# Mutating a minibinder against a Brachyspira methyltransferase domain

How does a small protein hold on to a site that mixes greasy helices, a strand offering backbone hydrogen bonds, and scattered charges? It has to cover the hydrophobic side chains without crowding them or burying an unpaired polar group. That was the problem posed by a methyltransferase domain-containing protein from Brachyspira, whose sequence here may represent just one domain.

Target sequence: MENLSKLYSNRFNDSDVKFKDAMWKVLCKSFFQKYINSEDTVIDIAGGYCEFINNINCKRKIVADLNESVKLYANKDVEVYNENVVKLDFLEDNSIDKVFISNFLEHIDKDSISKLLKNINNKLKRYTGGGVYFDYGA

Starting binder, 64 residues: MWIRIFRRSSREVRLFIDGLSITYRIAEEDGFRFLVVDIEVEDDGRPRRMNVILVAPDLPPERR

Modelled complex:
Amino acid sequence: MENLSKLYSNRFNDSDVKFKDAMWKVLCKSFFQKYINSEDTVIDIAGGYCEFINNINCKRKIVADLNESVKLYANKDVEVYNENVVKLDFLEDNSIDKVFISNFLEHIDKDSISKLLKNINNKLKRYTGGGVYFDYGA
Amino acid sequence: MWIRIFRRSSREVRLFIDGLSITYRIAEEDGFRFLVVDIEVEDDGRPRRMNVILVAPDLPPERR
């Protein structure tokens, strides 16, 4: 990764976006992608600038954010929901493989976190062979 | 690009990728596994931090 010169740093101070774009590309390709399968349906909750969801490869990509500006940042292949992100009522039950949450939980109260986690549980695809949870280590 | 991996405990791993410091662990609640990820970027001597949860029920177990 190239260090920015003084001249380039001055030109990029108004566009912090380029720094974050490069960082998220490294994070997604070098770390997060290995946990995301090509057949996955993935939702980015409170996805903001869509830096995660735009940079992963999978079958179905979803972003939700209460701020309508999310519509400006999502790539063409991303489904966008400008909705309340705690309720998740725009999602079908048993439809989501992975849920990504970045820098969001520290901004909402504990009751809302609890509600979000319960709703996530309902939207996640389940092991349906008689079990009530996934167990990959046992 | 270079990667270094350090195991800080039986549950917590730290790695470095291109100036990013990533510390993560697998947590489990109600039968679902998820990554709890703390990311630190060294930028001009002042760290930026991000906290990430990735809910991934198919997470592999760590080797024993």
């Amino acid at each position: 990764m190239e260090n920015l010169s003084k001249l380039y740093s001055n030109r990029f101070n108004d566009s912090d976006v380029k720094f974050k774009d490069a960082m998220w590309k490294v994070l997604c390709k070098s770390f997060f992608q290995k946990y995301i399968n090509s057949e996955d349906t993935v939702i980015d909750i409170a996805g903001g600038y869509c830096e995660f969801i735009n940079n992963i490869n999978c079958k179905r990509k979803i972003v939700a954010d209460l701020n309508e500006s999310v519509k400006l940042y999502a790539n063409k292949d991303v489904e966008v929901y400008n909705e309340n992100v705690v309720k998740l009522d725009f999602l079908e039950d048993n439809s989501i493989d992975k849920v990504f949450i970045s820098n969001f939980l520290e901004h909402i109260d504990k009751d809302s976190i609890s509600k979000l986690l319960k709703n996530i549980n309902n939207k996640l695809k389940r092991y349906t062979g008689g079990g009530v949870y996934f167990d990959y280590g046992a | 690009m270079w990667i270094r991996i350090f195991r800080r405990s039986s549950r917590e791993v730290r790695l470095f990728i291109d100036g990013l410091s990533i510390t993560y662990r697998i947590a489990e609640e109600d039968g679902f596994r998820f990554l709890v990820v703390d990311i630190e970027v060294e930028d001009d001597g002042r760290p930026r931090r991000m906290n990430v949860i990735l809910v991934a029920p198919d997470l592999p177990p760590e080797r024993r």

Every structure and effect on binding below is a computed estimate, and none was measured.

The starting binder laid its strands against the target's helices, around F19, L27, F31 and Y35, while its fourth strand paired with the target backbone from V99 to N103. All mutations were in the binder, and each mutant was built on and compared with the template, meaning the best design up to that point.

## F32I

F32I made the binder a more potent partner in the prediction, and this mutant became the template. On the third strand, binder F32 had touched target N121, L124 and F134, whereas isoleucine reached only N121. Elsewhere, binder M1 met target V26. The shorter reach does not explain the gain, though a compact, β-branched residue may have suited the strand better than a bulky ring.

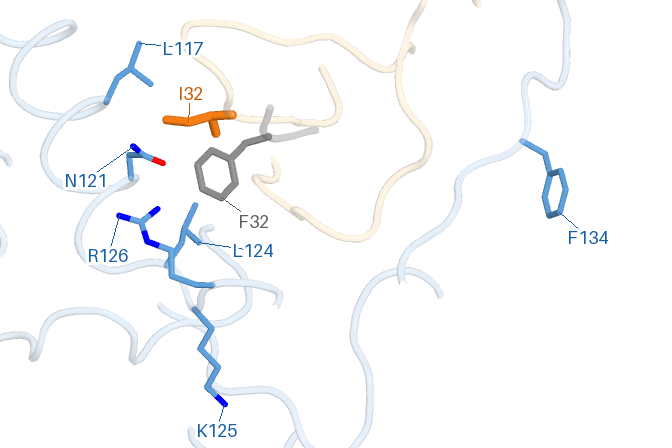
F32I beside target N121, L124 and F134, with the old side chain gray, the new one orange and target residues blue. Here and below, any dashes link polar atoms that lie close in one sampled model; some don't hold up in repeat predictions, and the text doesn't count them.

## L15F, V55Y and P57Y

With L15F, V55Y and P57Y applied, predicted binding was greatly reduced. Binder position 15 still touched target F31. Y55 kept the backbone bond to target V99 but traded L124 for L117 and I120, while Y57 hydrogen-bonded to target N121 and R126. The binder moved, and its L20 lost target V26. The added rings may have been too bulky for the original fit.

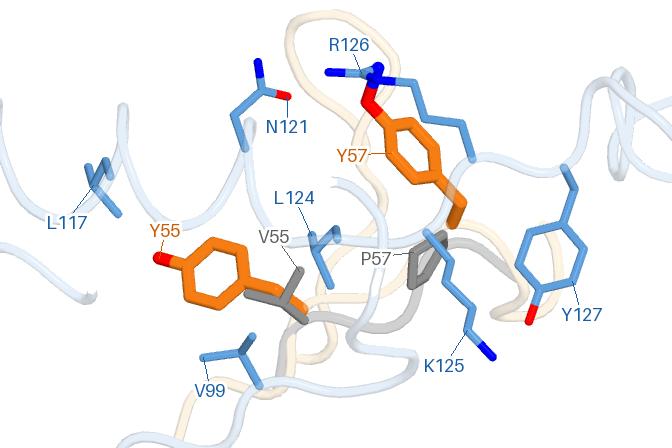
V55Y and P57Y near target V99, L117, N121 and R126.

## D43H, D44R and P61L

D43H, D44R and P61L together strengthened predicted binding, and all were carried into the new template. Binder D43 had sat close to target D16, acid against acid. Histidine hydrogen-bonded to D16 instead and stayed against target F19. In the next loop, R44 gained a hydrogen bond to target S15, while position 61 remained off the interface. Binder W2 also picked up target L105. Relief of charge repulsion is a plausible cause, although no mutation was isolated.

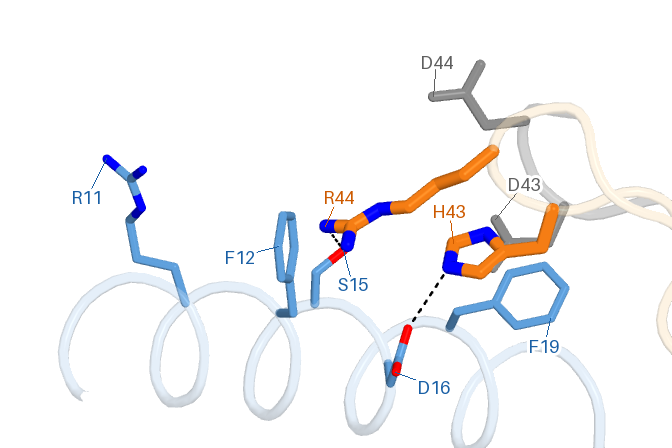
D43H and D44R near target S15, D16 and F19.

## M50I

Under M50I, the modelled interaction was essentially unaffected, so methionine stayed. This fourth-strand residue had contacted target M23, W24 and N103, and isoleucine gave up only N103. Covering the hydrophobic pair was apparently enough.

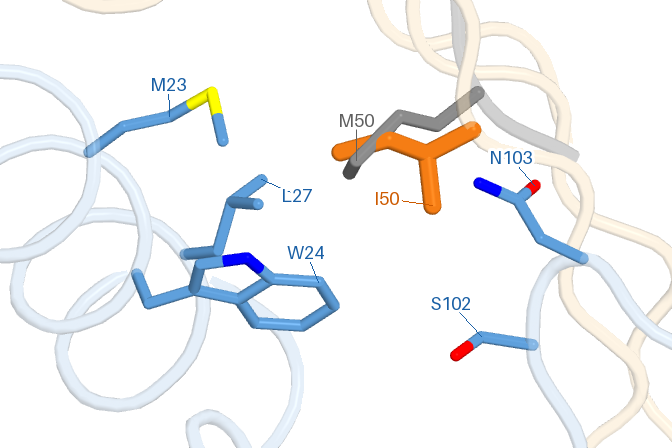
M50I beside target M23, W24 and N103.

## D58Y

What D58Y did to predicted binding was weaken it sharply. Binder D58, in the loop after the fourth strand, had formed a salt bridge with target K98. Tyrosine instead lay against target Y127 and G131 and hydrogen-bonded to the Y127 backbone. Binder R44 also replaced R48 as the partner of target D16. The ring's new contacts seemingly could not make up for the charge pair with K98.

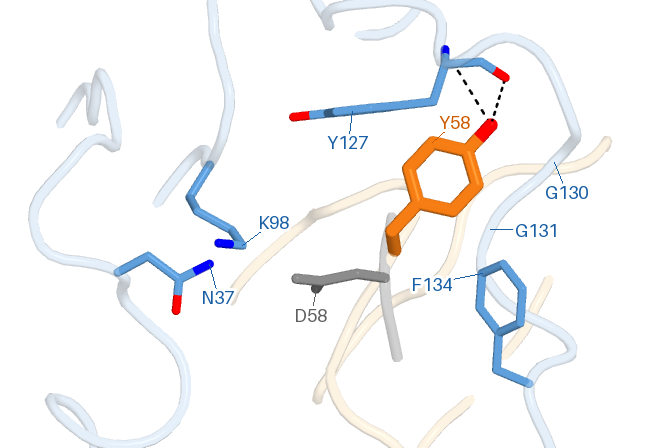
D58Y among target K98, Y127 and G131.

## F34I, V41T and P57K

F34I, V41T and P57K left the binder about equally potent in the prediction and were not kept. Binder position 34 had no lasting contact either way. Threonine, shaped much like valine, still touched target F19, and K57 stayed on target L124 while hydrogen-bonding to N121. Binder V55 exchanged its contacts with target V99 and L124 for I120, so gains and losses may have cancelled.

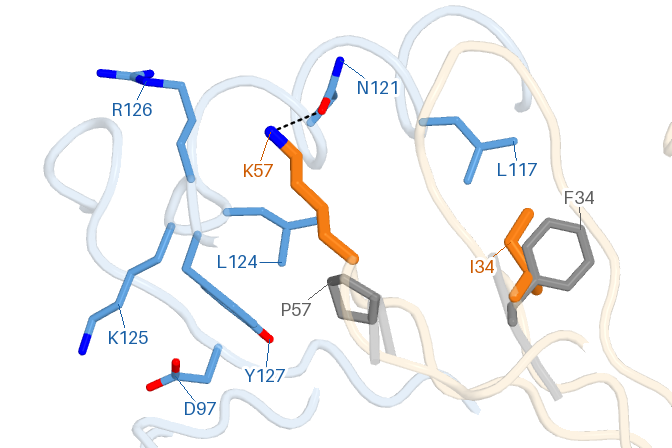
P57K and F34I with target L117, N121 and L124.

## W2F, I32V and V55L

With W2F, I32V and V55L applied, computed binding was reduced. Binder W2 had covered target L105 and I113, and phenylalanine held neither. V32 kept target N121 but lost L117, which I32 had reached in this template. L55 retained its backbone bond while swapping target L124 for I101 and I120. Shrinking positions 2 and 32 probably uncovered hydrophobic surface, though L55 may share the blame.

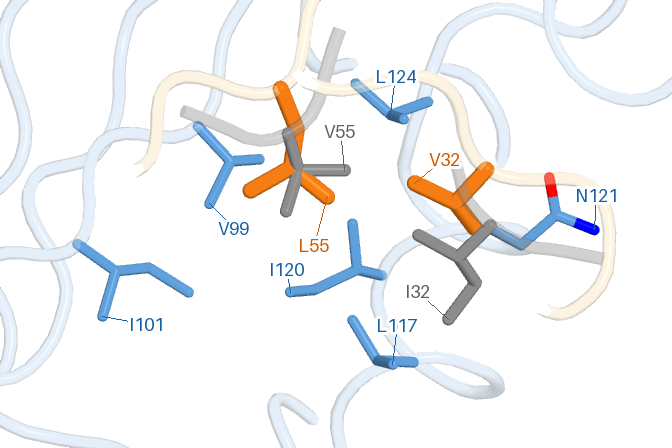
V55L and I32V near target V99, I101, L117 and I120.

## L35E

L35E, on the binder's third strand, severely weakened predicted binding. Leucine had rested against target Y35, but the glutamate mutant could not be placed on the target reliably, so its contacts are unknown. Binder L54 and L59 had also gathered around Y35, and burying a carboxylate in such a cluster would likely be costly.

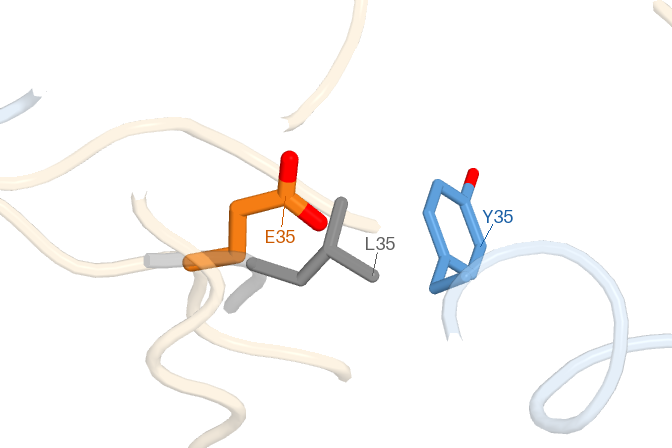
L35E beside target Y35.

## D18L, L20P and V52L

Under D18L, L20P and V52L, the modelled interaction was strongly disfavored. Binder position 18 let go of target V26, and P20 lost leucine's hold on target M23, V26 and L27. L52 added target W24 to its neighbors F32, F100 and S102, but the binder settled differently. Proline is my main suspect, since it lacks the backbone NH used in strand pairing.

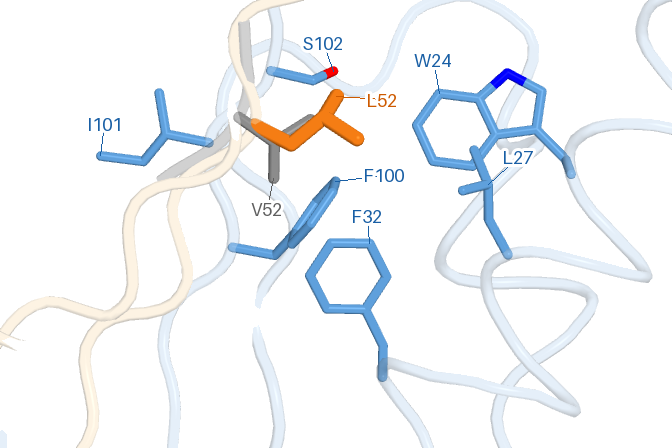
V52L among target W24, F32, F100 and S102.

## L15H, L20I and R44Y

What L15H, L20I and R44Y did to predicted binding was leave it roughly as it was, and the template was retained. Binder H15 still met target F31, and I20 preserved the contacts with target M23, V26 and L27. Y44 only grazed target S15, where arginine had made a hydrogen bond. Similar coverage of the helices probably explains the tolerance.

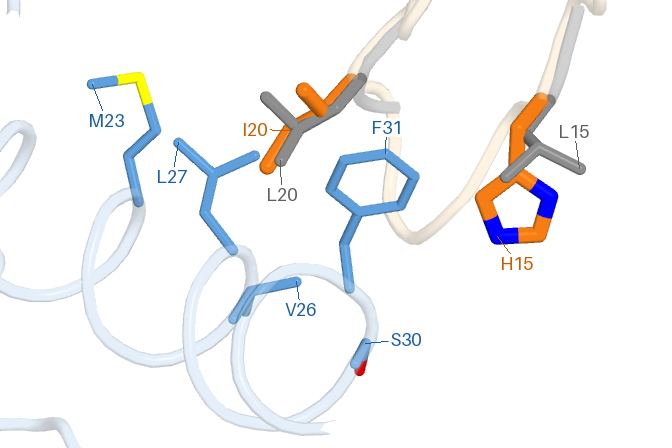
L20I and L15H against target M23, V26, L27 and F31.

## E62T

E62T left the binder's predicted potency about equal and was not adopted. Neither side chain engaged the target from this loop near the binder's C-terminus, so the lost charge presumably mattered little.

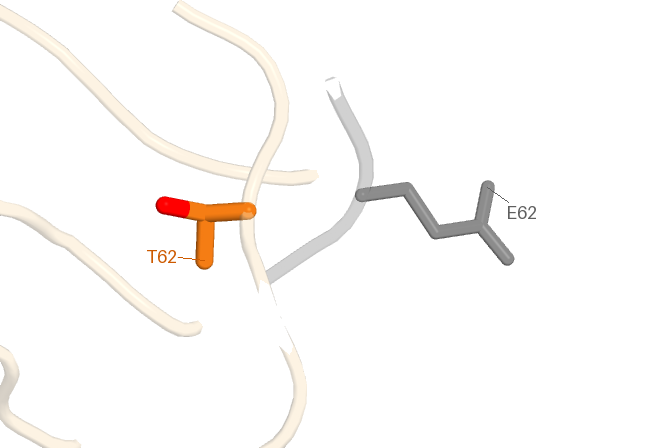
E62T, with the old binder overlaid on the new pose and no target residue near enough to draw.

## I32F, I53L and P57Y

With I32F, I53L and P57Y applied, expected binding fell. The restored binder F32 traded target L117 for L124. L53 kept its backbone bond to target I101 and added side-chain contact, while Y57 left target L124 for R126 and Y127. The binder repositioned, and its V55 lost side-chain contact with target V99 and L124. This agreed with the earlier preference for I32, but Y57 had also appeared in a weaker mutant and may have contributed.

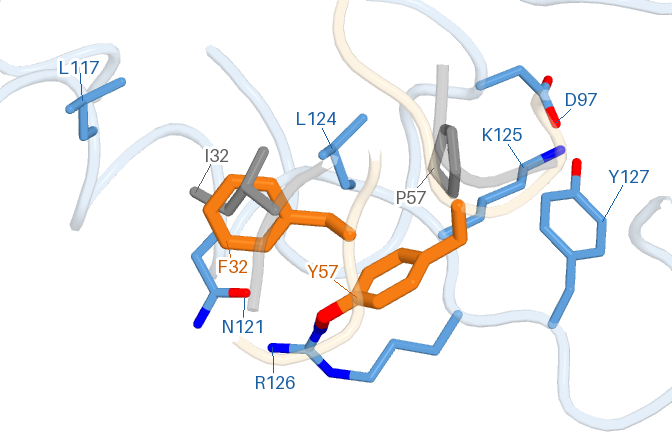
P57Y and I32F near target L117, L124, R126 and Y127.

## I17D, I22F and D58N

I17D, I22F and D58N weakened predicted binding by a wide margin. On the binder's first strand, D17 lost the contact with target S30, while F22 on the second still met target L27 and F31. N58 touched target Y127 in place of the K98 salt bridge, and the binder sat differently overall. As with D58Y, losing the charge may have hurt, although the other mutations could also be responsible.

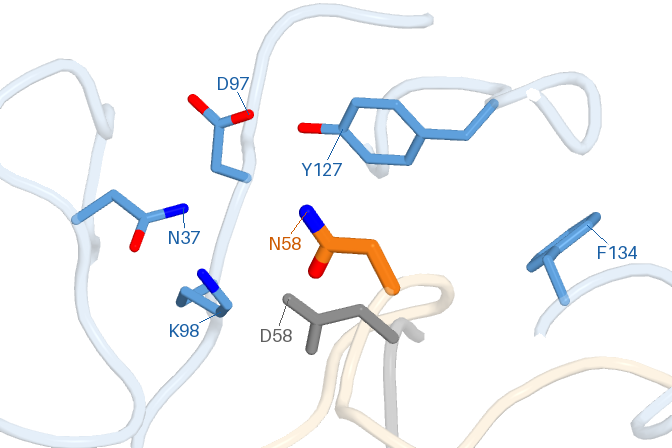
D58N near target K98 and Y127.

## L15V, G31E and R33A

Under L15V, G31E and R33A, the computed interaction was disfavored. Binder V15 no longer reached target F31, which leucine, phenylalanine and histidine had all touched. The binder moved, and its W2 lost target L105. Binder positions 31 and 33 had no persistent target contacts before or after. Valine may have been too short, or replacing the loop glycine may have strained the fold.

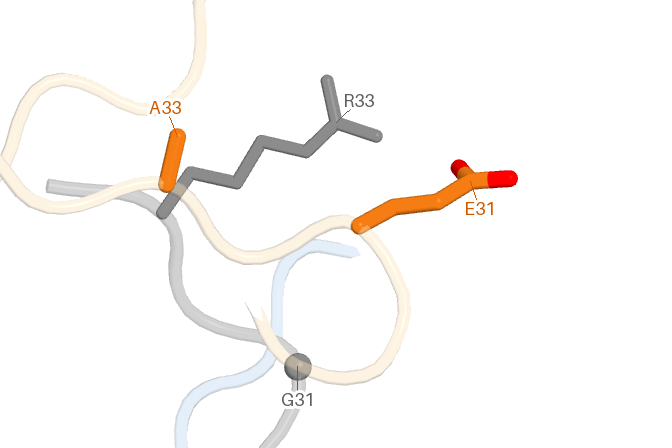
R33A and G31E, with the old binder overlaid on the new pose and no target residue near enough to draw.

## W2T, L20V and R48E

What W2T, L20V and R48E did to modelled binding was weaken it. Binder T2 lost target L105 and I113, and V20 only brushed target M23 and L27. E48 gave up the salt bridge to target D16, although binder R44 took it over. With that charge pair replaced, thinner hydrophobic coverage seems the likelier cause.

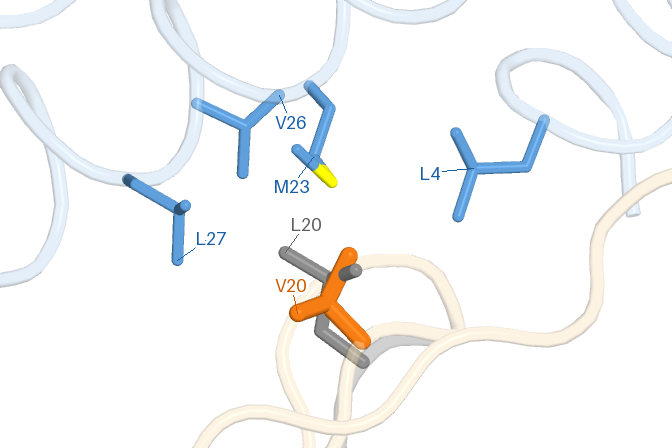
L20V beside target M23, V26 and L27.

## Y24I

Y24I made the binder far less potent in the prediction. On the second strand, tyrosine had lain against target F31. Isoleucine touched both F31 and L27, but the binder changed position, and its W2, I17 and D18 lost target L105, S30 and V26, respectively. The local contacts do not explain such a drop. Perhaps the ring had helped set the angle of the sheet against the helices.

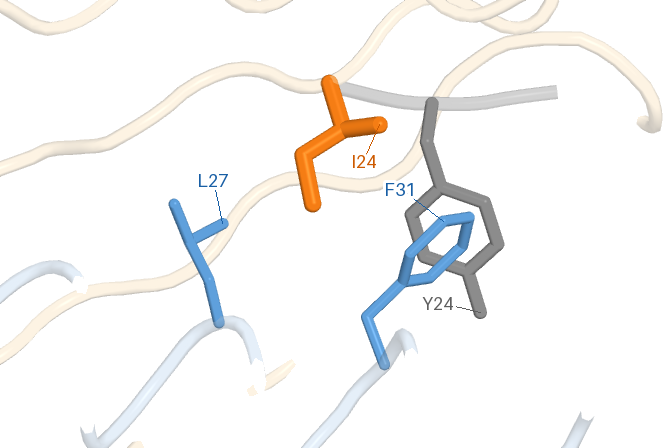
Y24I beside target L27 and F31, with the old binder overlaid on the new pose.

## R44G

With R44G applied, predicted binding was roughly maintained, and arginine stayed in the template. Glycine lost the hydrogen bond to target S15, and the salt bridge from binder R48 to target D16 also disappeared. Both seemed dispensable here, which hints that the earlier gain owed more to D43H or P61L than to arginine's new bond.

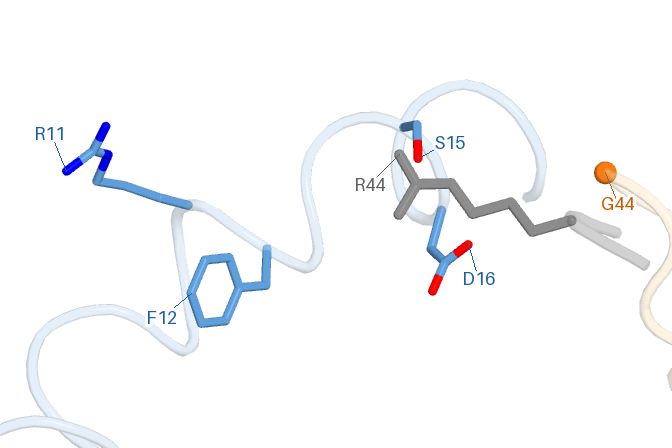
R44G near target S15 and D16.

## W2M, Y24M and G31I

W2M, Y24M and G31I drastically weakened predicted binding. Binder W2 had covered target L105 and I113, Y24 had met target F31, and G31 had made no lasting contact. No dependable arrangement of the complex emerged, so there were no new contacts to compare. Losing both rings, or stiffening the loop, could account for it.

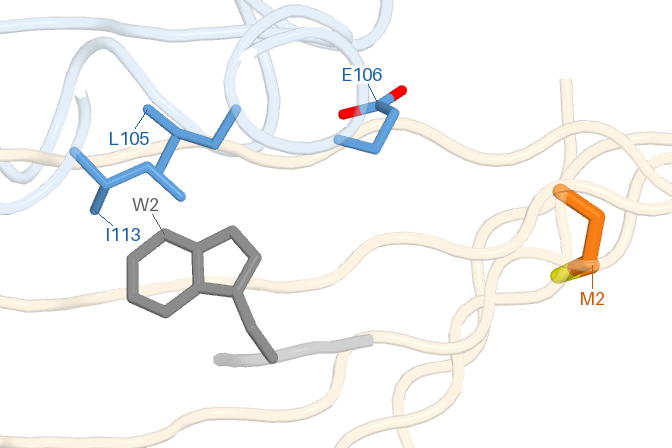
W2M near target L105, E106 and I113, with the mutant overlaid on the earlier design's pose.

## The best design and what the target wants

The best design carried F32I, D43H, D44R and P61L. Its predicted binding was far better than that of the start, and its interface was modelled with confidence.

Final binder: MWIRIFRRSSREVRLFIDGLSITYRIAEEDGIRFLVVDIEVEHRGRPRRMNVILVAPDLPLERR

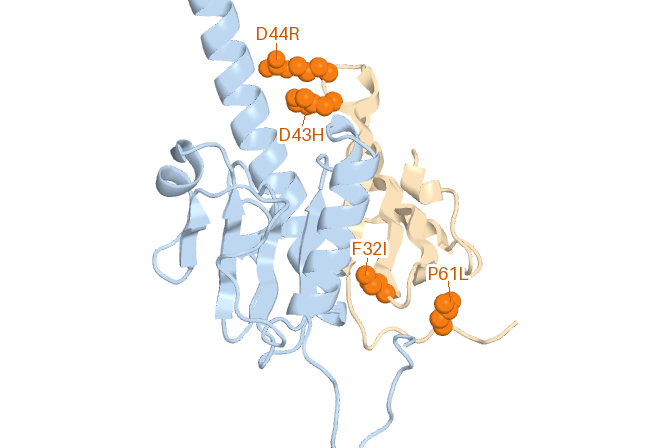
The final complex, with the target pale blue, the binder pale orange and side chains that differ from the start as orange spheres.

The predictions favor a hydrophobic face over target M23, V26, L27, F31 and Y35. On the binder, that means leucine or isoleucine at 20, enough reach at 15, tyrosine at 24 and leucine at 35. They also favor isoleucine over phenylalanine at binder position 32, near target L117 and N121, and probably tryptophan at 2 over target L105 and I113. Binder N51, I53 and V55 supply the backbone pairing with target N103, I101 and V99.

At the edges, the predictions favor aspartate at binder position 58 opposite target K98 and, less certainly, histidine rather than an acid at 43 beside target D16. Binder positions 44 and 62 appear forgiving, and 50 accepts methionine or isoleucine.

The clearest predicted things to avoid are glutamate at binder position 35, isoleucine at 24 and tyrosine at 58. Proline at 20, tyrosine at 55 or 57 and replacements for binder G31 are also suspect, though they were only seen alongside other mutations.